Interviewer: The target is glutaredoxin: MKAVVYSRDNCQWCDRVRQLFKSVDIKYIEYKYGVDYTKQEFQQEFGCDATFPQIQIDNKHIGGCKDTLHYLKTKNLI

The starting design is a 69-residue minibinder: QQEDEEEEEEDELFQRFLIILRQLLRILRWLSSNGSRNPDAWRMYEQMMELLEQILDQLEEFLERQEQQ

Here is the predicted structure of the unmutated complex.
Amino acid sequence: MKAVVYSRDNCQWCDRVRQLFKSVDIKYIEYKYGVDYTKQEFQQEFGCDATFPQIQIDNKHIGGCKDTLHYLKTKNLI
Amino acid sequence: QQEDEEEEEEDELFQRFLIILRQLLRILRWLSSNGSRNPDAWRMYEQMMELLEQILDQLEEFLERQEQQ
């Protein structure tokens, strides 16, 4: 199982998602706003109302932090 | 001042979530290895899952506040 995290600076839930993935031993790569992508690219990919972070798992867009917690519970990883 | 207290409360709640999650994973691994027929271990798992879900509900409230602002 591989995850992708779209994050930004000054983002508590980005930090929490990192801690969550480390705790459940999920490997992830991270793309940072302003370094790896622009706001327009983020909004085109995830919508103009999307918040940080946005999570993909196994090439599927899962959503934000709430959707990620729900997904992991559904997979019995938490 | 209240924002600082809410951030500390949120951080403590998230750290409790991680601690409980790690304990649940250990219990689940034990049940898988030693027998899913131990009723005391399953009762402990169910109690900790219930606690985890209560903590998740509280964390989801913080997430919804962050999404609004």

How does it sit on the target?

Designer: It has no reliably predicted placement. All structures and binding effects here come from computation, not laboratory measurement.

Interviewer: How does D11K+L18H affect recognition of the target?

Designer: Predicted recognition suffers. These swaps reverse a charge and replace a leucine with a polar ring in the binder's first helix. Neither design settles into place, so contacts cannot explain the loss.

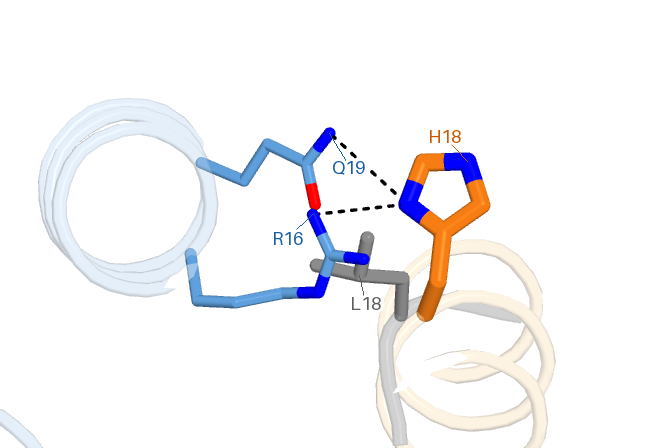
L18H near target Arg16 and Gln19, with the old binder overlaid on the new pose, the old side chain gray, the new orange and target residues blue. In every panel, a dashed line is a polar contact in that particular model; the text counts only contacts that most of the models share.

Interviewer: Verdict on L25N?

Designer: Neutral, by prediction. A small amide replaces another first-helix leucine, and the placement stays uncertain. We keep the start.

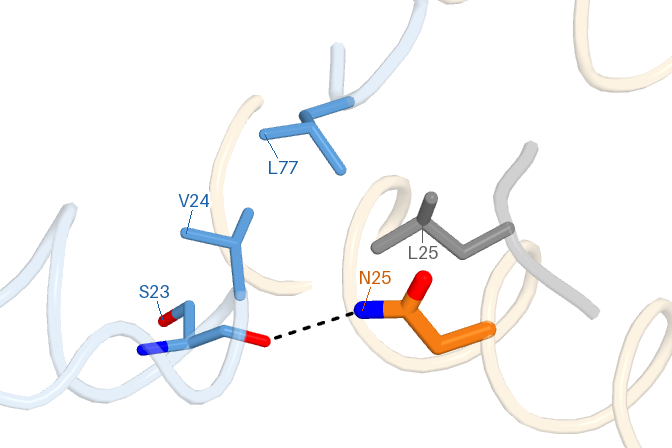
L25N with target Ser23, Val24 and Leu77.

Interviewer: Claim: F14M+F17K binds better than the start. Agree?

Designer: Disagree; it is predicted to bind worse. The first helix gives up aromatic rings and gains a charge, but there is no dependable pose to show why that hurts.

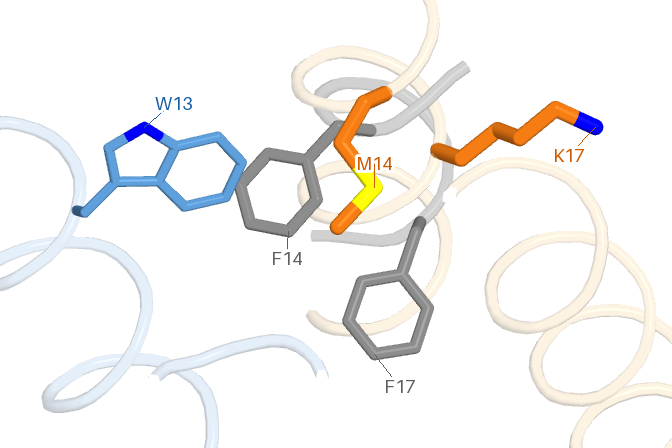
F14M+F17K near target Trp13, with the old binder overlaid on the new pose.

Interviewer: What does L18M+L56A do for recognition?

Designer: Computed recognition is essentially the same. Contacts do emerge: binder Met18 rests against target Gln19 and Leu20, while Ala56, on the binder's second helix, grazes target Leu69. Still, the start stays.

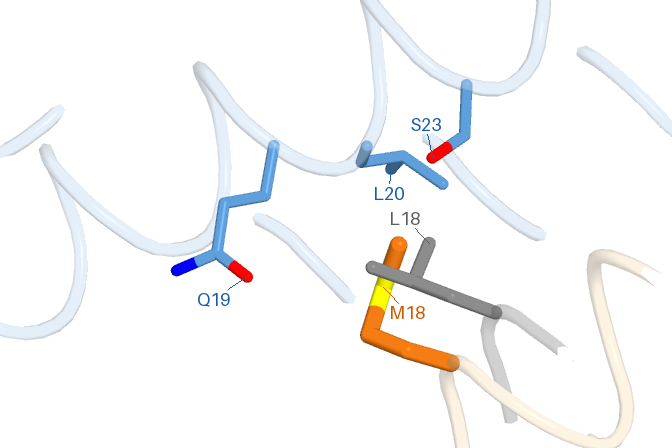
L18M with target Gln19, Leu20 and Ser23.

Interviewer: Your verdict on L18A+E60Q?

Designer: Detrimental, in the prediction. One swap trims a first-helix leucine and the other removes a second-helix charge. With no settled pose, the cause is unclear.

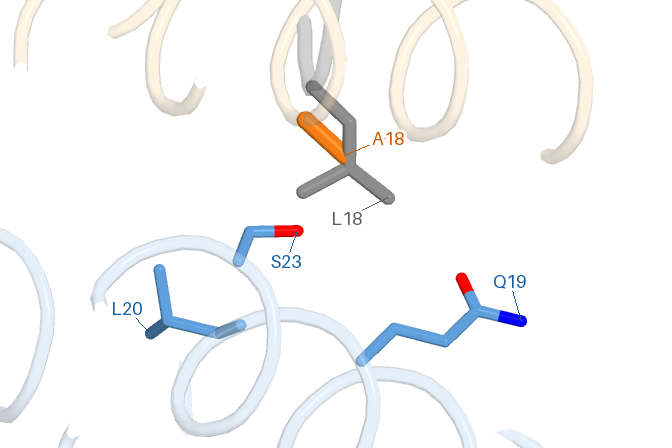
L18A with target Gln19, Leu20 and Ser23.

Interviewer: Would you agree that L18Y+L56H binds better?

Designer: No, modelled binding is worse. Each helix trades a leucine for a more polar ring, and again there are no trustworthy contacts to interpret.

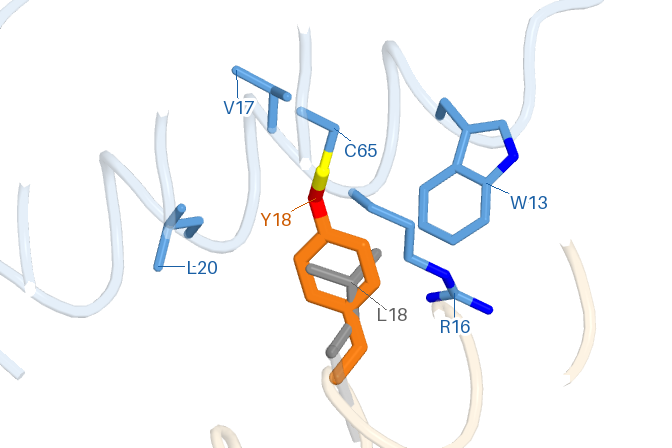
L18Y near target Trp13, Arg16, Val17, Leu20 and Cys65, with the old binder overlaid on the new pose.

Interviewer: Help me understand the effect of L59K+E60K.

Designer: Recognition is predicted to suffer. Adjacent lysines make the second helix more positive, but the binder remains unplaced, so I cannot point to a particular repulsion.

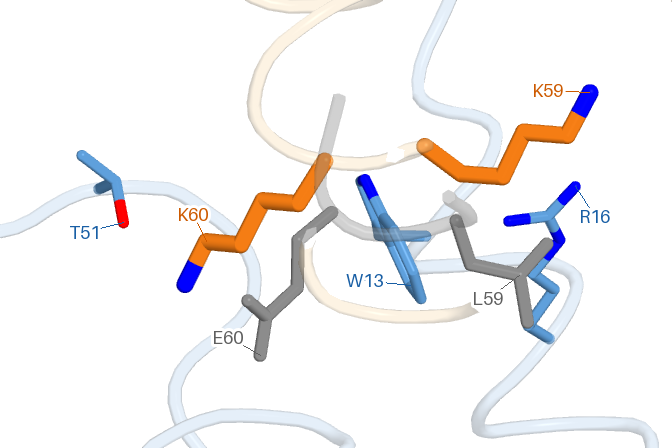
L59K+E60K near target Trp13, Arg16 and Thr51, with the old binder overlaid on the new pose.

Interviewer: And the verdict on F14W+L21A?

Designer: Strongly beneficial, by prediction, and the binder now has a defined pose. On its first helix, Trp14 lies against target Arg16 and Cys65 and hydrogen-bonds to Gln19. Binder Ala21 just brushes target Val24 and Ile78. Tryptophan offers a broader ring and a hydrogen-bond donor that phenylalanine lacks, while alanine may let the helix come closer. Either could matter, and both carry forward.

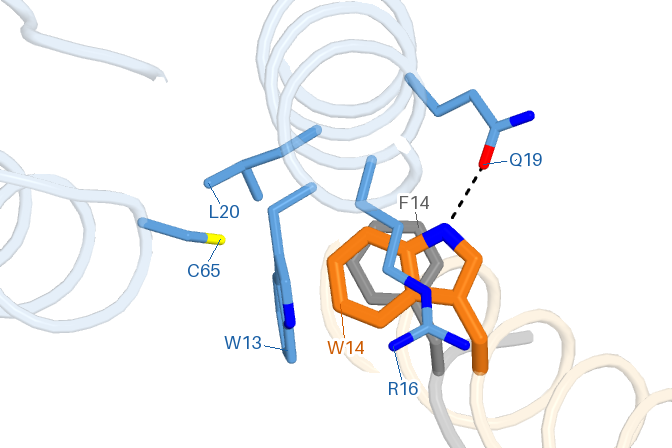
F14W with target Trp13, Arg16, Gln19, Leu20 and Cys65.

Interviewer: Claim: E53H beats the best design so far.

Designer: Agreed, it is predicted to bind better. On the binder's second helix, Glu53 leans on target His70, whereas His53 lies against Lys73 and hydrogen-bonds to the Ile78 backbone. That bond may help reseat the binder, since the pose shifts: its Trp14 exchanges target Cys65 for Leu69, and its Phe17 reaches Ile78. We keep His53.

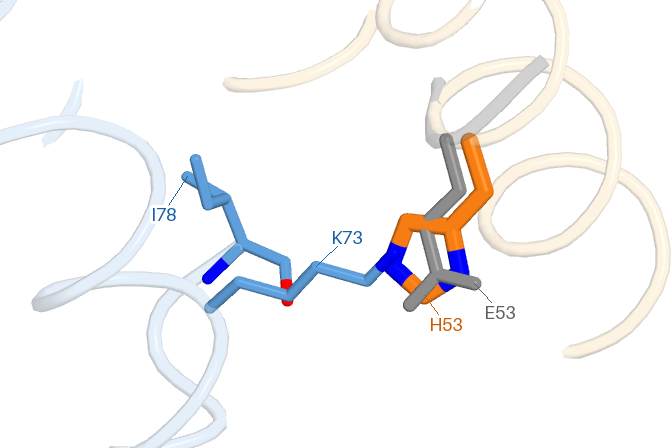
E53H near target Lys73 and Ile78, with the old binder overlaid on the new pose.

Interviewer: How does recognition respond to L18Y+R29H?

Designer: It suffers badly in the prediction, and the pose becomes unreliable. In the best design so far, binder Leu18 nestles against target Gln19, Leu20 and Ser23, and binder Arg29 forms a salt bridge with target Asp25. Tyrosine may be too bulky, and histidine is shorter than arginine and mostly uncharged.

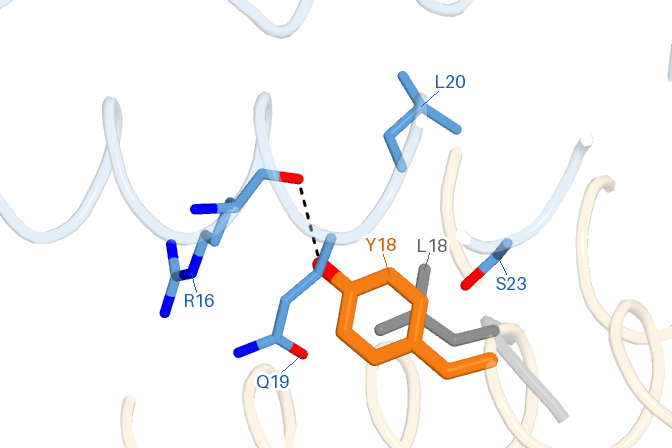
L18Y with target Arg16, Gln19, Leu20 and Ser23.

Interviewer: Verdict on L18P+L63F?

Designer: Very detrimental, as modelled, with no clear placement left. Proline removes the binder's Leu18 packing and tends to break helices. Its second-helix Leu63 normally rests on target Trp13 and Lys66, where phenylalanine might not fit. I cannot separate these effects.

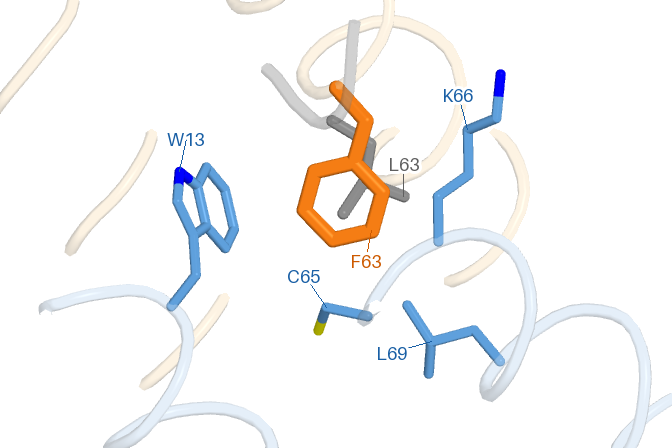
L63F with target Trp13, Cys65, Lys66 and Leu69.

Interviewer: Suppose I claim that L18H alone binds better.

Designer: I disagree; predicted binding is far worse, and this swap is enough to unsettle the pose. The patch at target Gln19, Leu20 and Ser23 seems to suit a medium-sized, nonpolar chain. That fits methionine appearing in a neutral variant, and alanine, tyrosine, proline and histidine only in poorer ones.

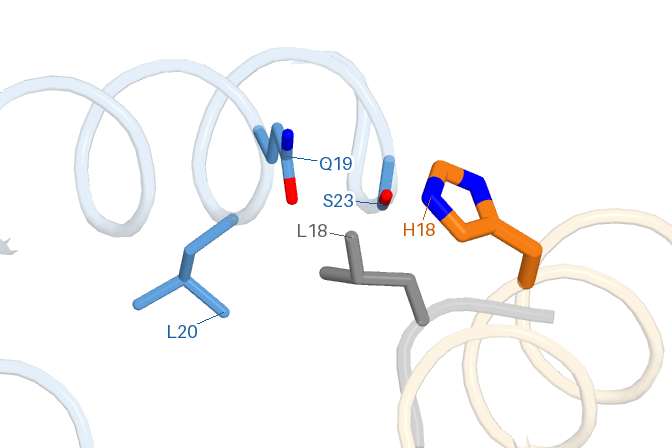
L18H with target Gln19, Leu20 and Ser23.

Interviewer: What happens to recognition with E10R+L56M?

Designer: The prediction is that it suffers. Binder Glu10, early in the first helix, packs and forms a salt bridge with target Arg16. Arg10 hardly reaches that residue, plausibly because like charges repel. Binder Met56 touches target Lys73 and Ile78 instead of Leu69, and binder His53 loses its backbone bond.

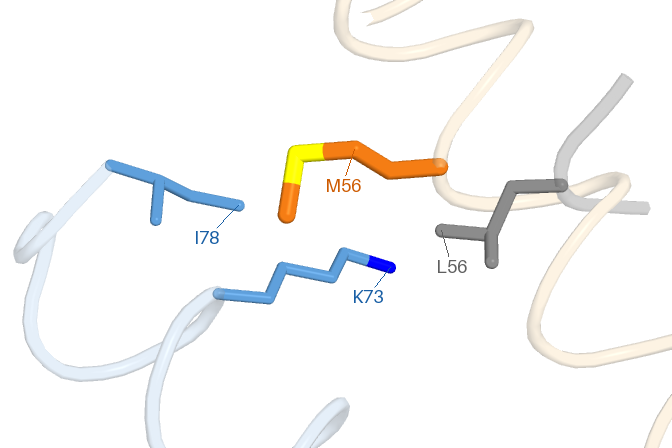
L56M near target Lys73 and Ile78, with the old binder overlaid on the new pose.

Interviewer: Your verdict on E10W+L52I?

Designer: Detrimental, by computation. Binder Trp10 covers target Trp13 and Arg16 but cannot form the salt bridge. On the second helix, Ile52 touches target Ile78 just as leucine does. Both replacements of Glu10 give up its charge pairing, which suggests that matters, though neither comes alone.

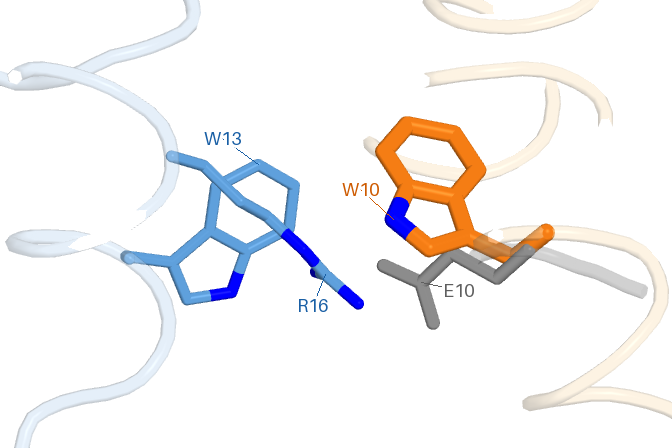
E10W with target Trp13 and Arg16.

Interviewer: Claim: D11Q+L52Y is the better binder. Agree?

Designer: Agree, it is expected to bind better. Binder Asp11 hydrogen-bonds to target Gln12 and pairs with Arg16, while the longer, neutral Gln11 hydrogen-bonds to Arg16 and Gln19. Binder Tyr52 keeps the contact with target Ile78, using a broader side chain. The pose shifts and binder Glu10 leaves Arg16, so that salt bridge is not indispensable. Both swaps stay, with the credit unresolved.

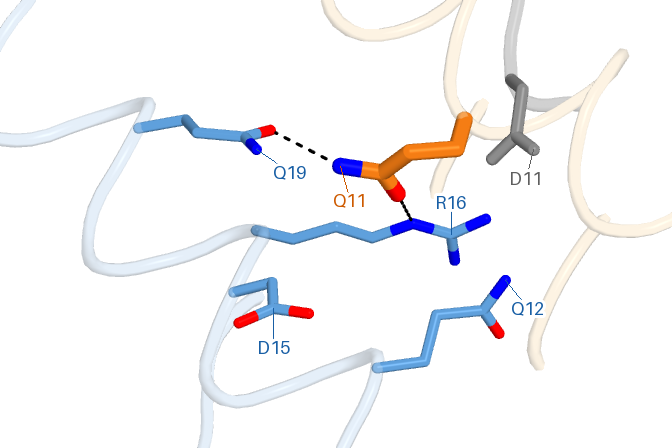
D11Q with target Gln12, Asp15, Arg16 and Gln19.

Interviewer: Could you explain what E60R does to recognition?

Designer: Predicted recognition suffers greatly. Binder Glu60 packs against and hydrogen-bonds to target His70, and forms a salt bridge with Lys73. Arg60 holds no lasting contact, and binder Gln11 also loses target Gln19. This site probably wants a negative charge facing the lysine.

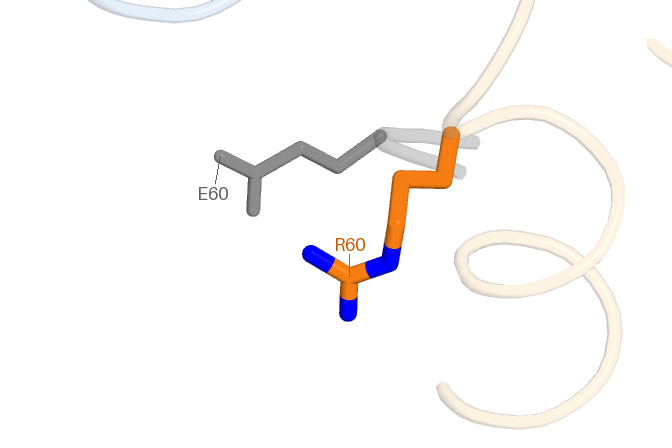
E60R, with the old binder overlaid on the new pose and no target residue close enough to draw.

Interviewer: Verdict on L25R+Q68E?

Designer: Highly detrimental, in the prediction, and the pose is no longer dependable. Binder Leu25 normally rests on target Val24, while Gln68, in the binder's tail, has no persistent contact. These contacts do not explain so large a drop.

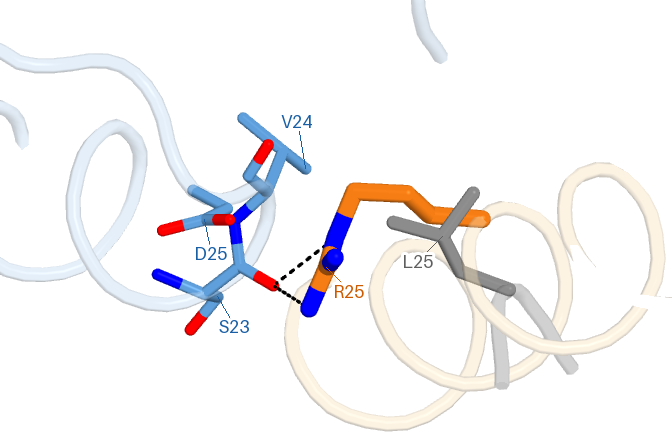
L25R with target Ser23, Val24 and Asp25.

Interviewer: Claim: L25R+Q66F improves on the best design so far.

Designer: Agreed; modelled binding is better, and we keep both. Binder Arg25 still packs on target Val24, and adds a hydrogen bond to its backbone and a salt bridge with target Asp25. Arginine's long stem and charged tip suit that pairing. Binder Phe66 keeps glutamine's contact with target Trp13 but gives up its packing and hydrogen bond with Arg16, which binder Glu10 regains as a partner. Since L25R appears in both a loss and a gain, its accompanying swap evidently matters.

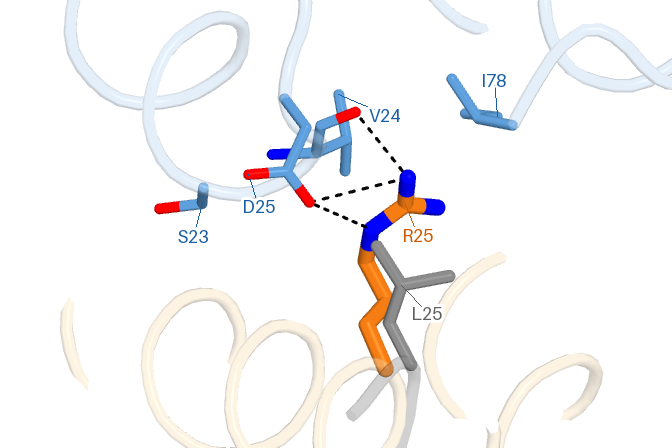
L25R with target Ser23, Val24, Asp25 and Ile78.

Interviewer: Which design is best overall?

Designer: The one carrying D11Q+F14W+L21A+L25R+L52Y+E53H+Q66F. It has a confident modelled interface and is predicted to bind far better than the start: QQEDEEEEEEQELWQRFLIIARQLRRILRWLSSNGSRNPDAWRMYEQMMELYHQILDQLEEFLERFEQQ

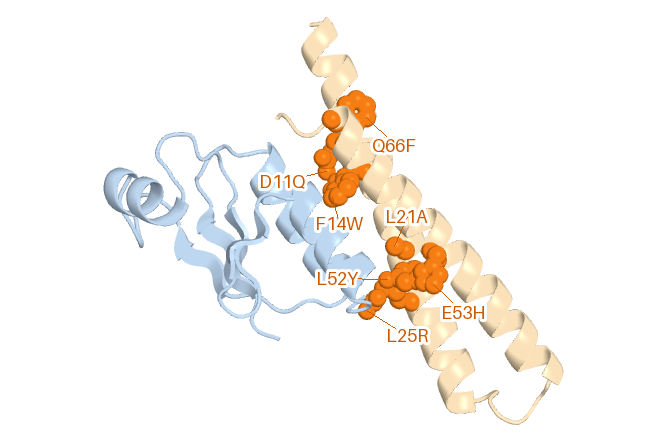
The final complex, with the target pale blue, the binder pale orange and side chains that differ from the start as orange spheres.

Interviewer: What does this target want from a binder?

Designer: The predictions favor a nonpolar center bordered by matched charges. On the binder's first helix, that means a large aromatic, Trp14, against target Arg16, Leu20 and Cys65, alongside an aliphatic Leu18 and a small Ala21. Binder Gln11 and Gln15 supply hydrogen bonds to target Gln19. The binder's acidic Glu10 faces target Arg16, while its Arg22, Arg25 and Arg29 surround target Asp25.

On the second helix, they favor hydrophobic packing: binder Tyr52 and Leu56 on target Ile78, and binder Leu63 and Phe66 on target Trp13. The acids Asp57 and Glu60 answer target Lys73. Binder His53 helps as a single swap, although it is not among the final contacts.

The clearest things to avoid are histidine at binder position 18 and arginine at 60, each very costly alone in the predictions. Paired swaps also caution against other rings or alanine at 18, and against replacing the binder's Glu10, Arg29, Leu63 or Gln68.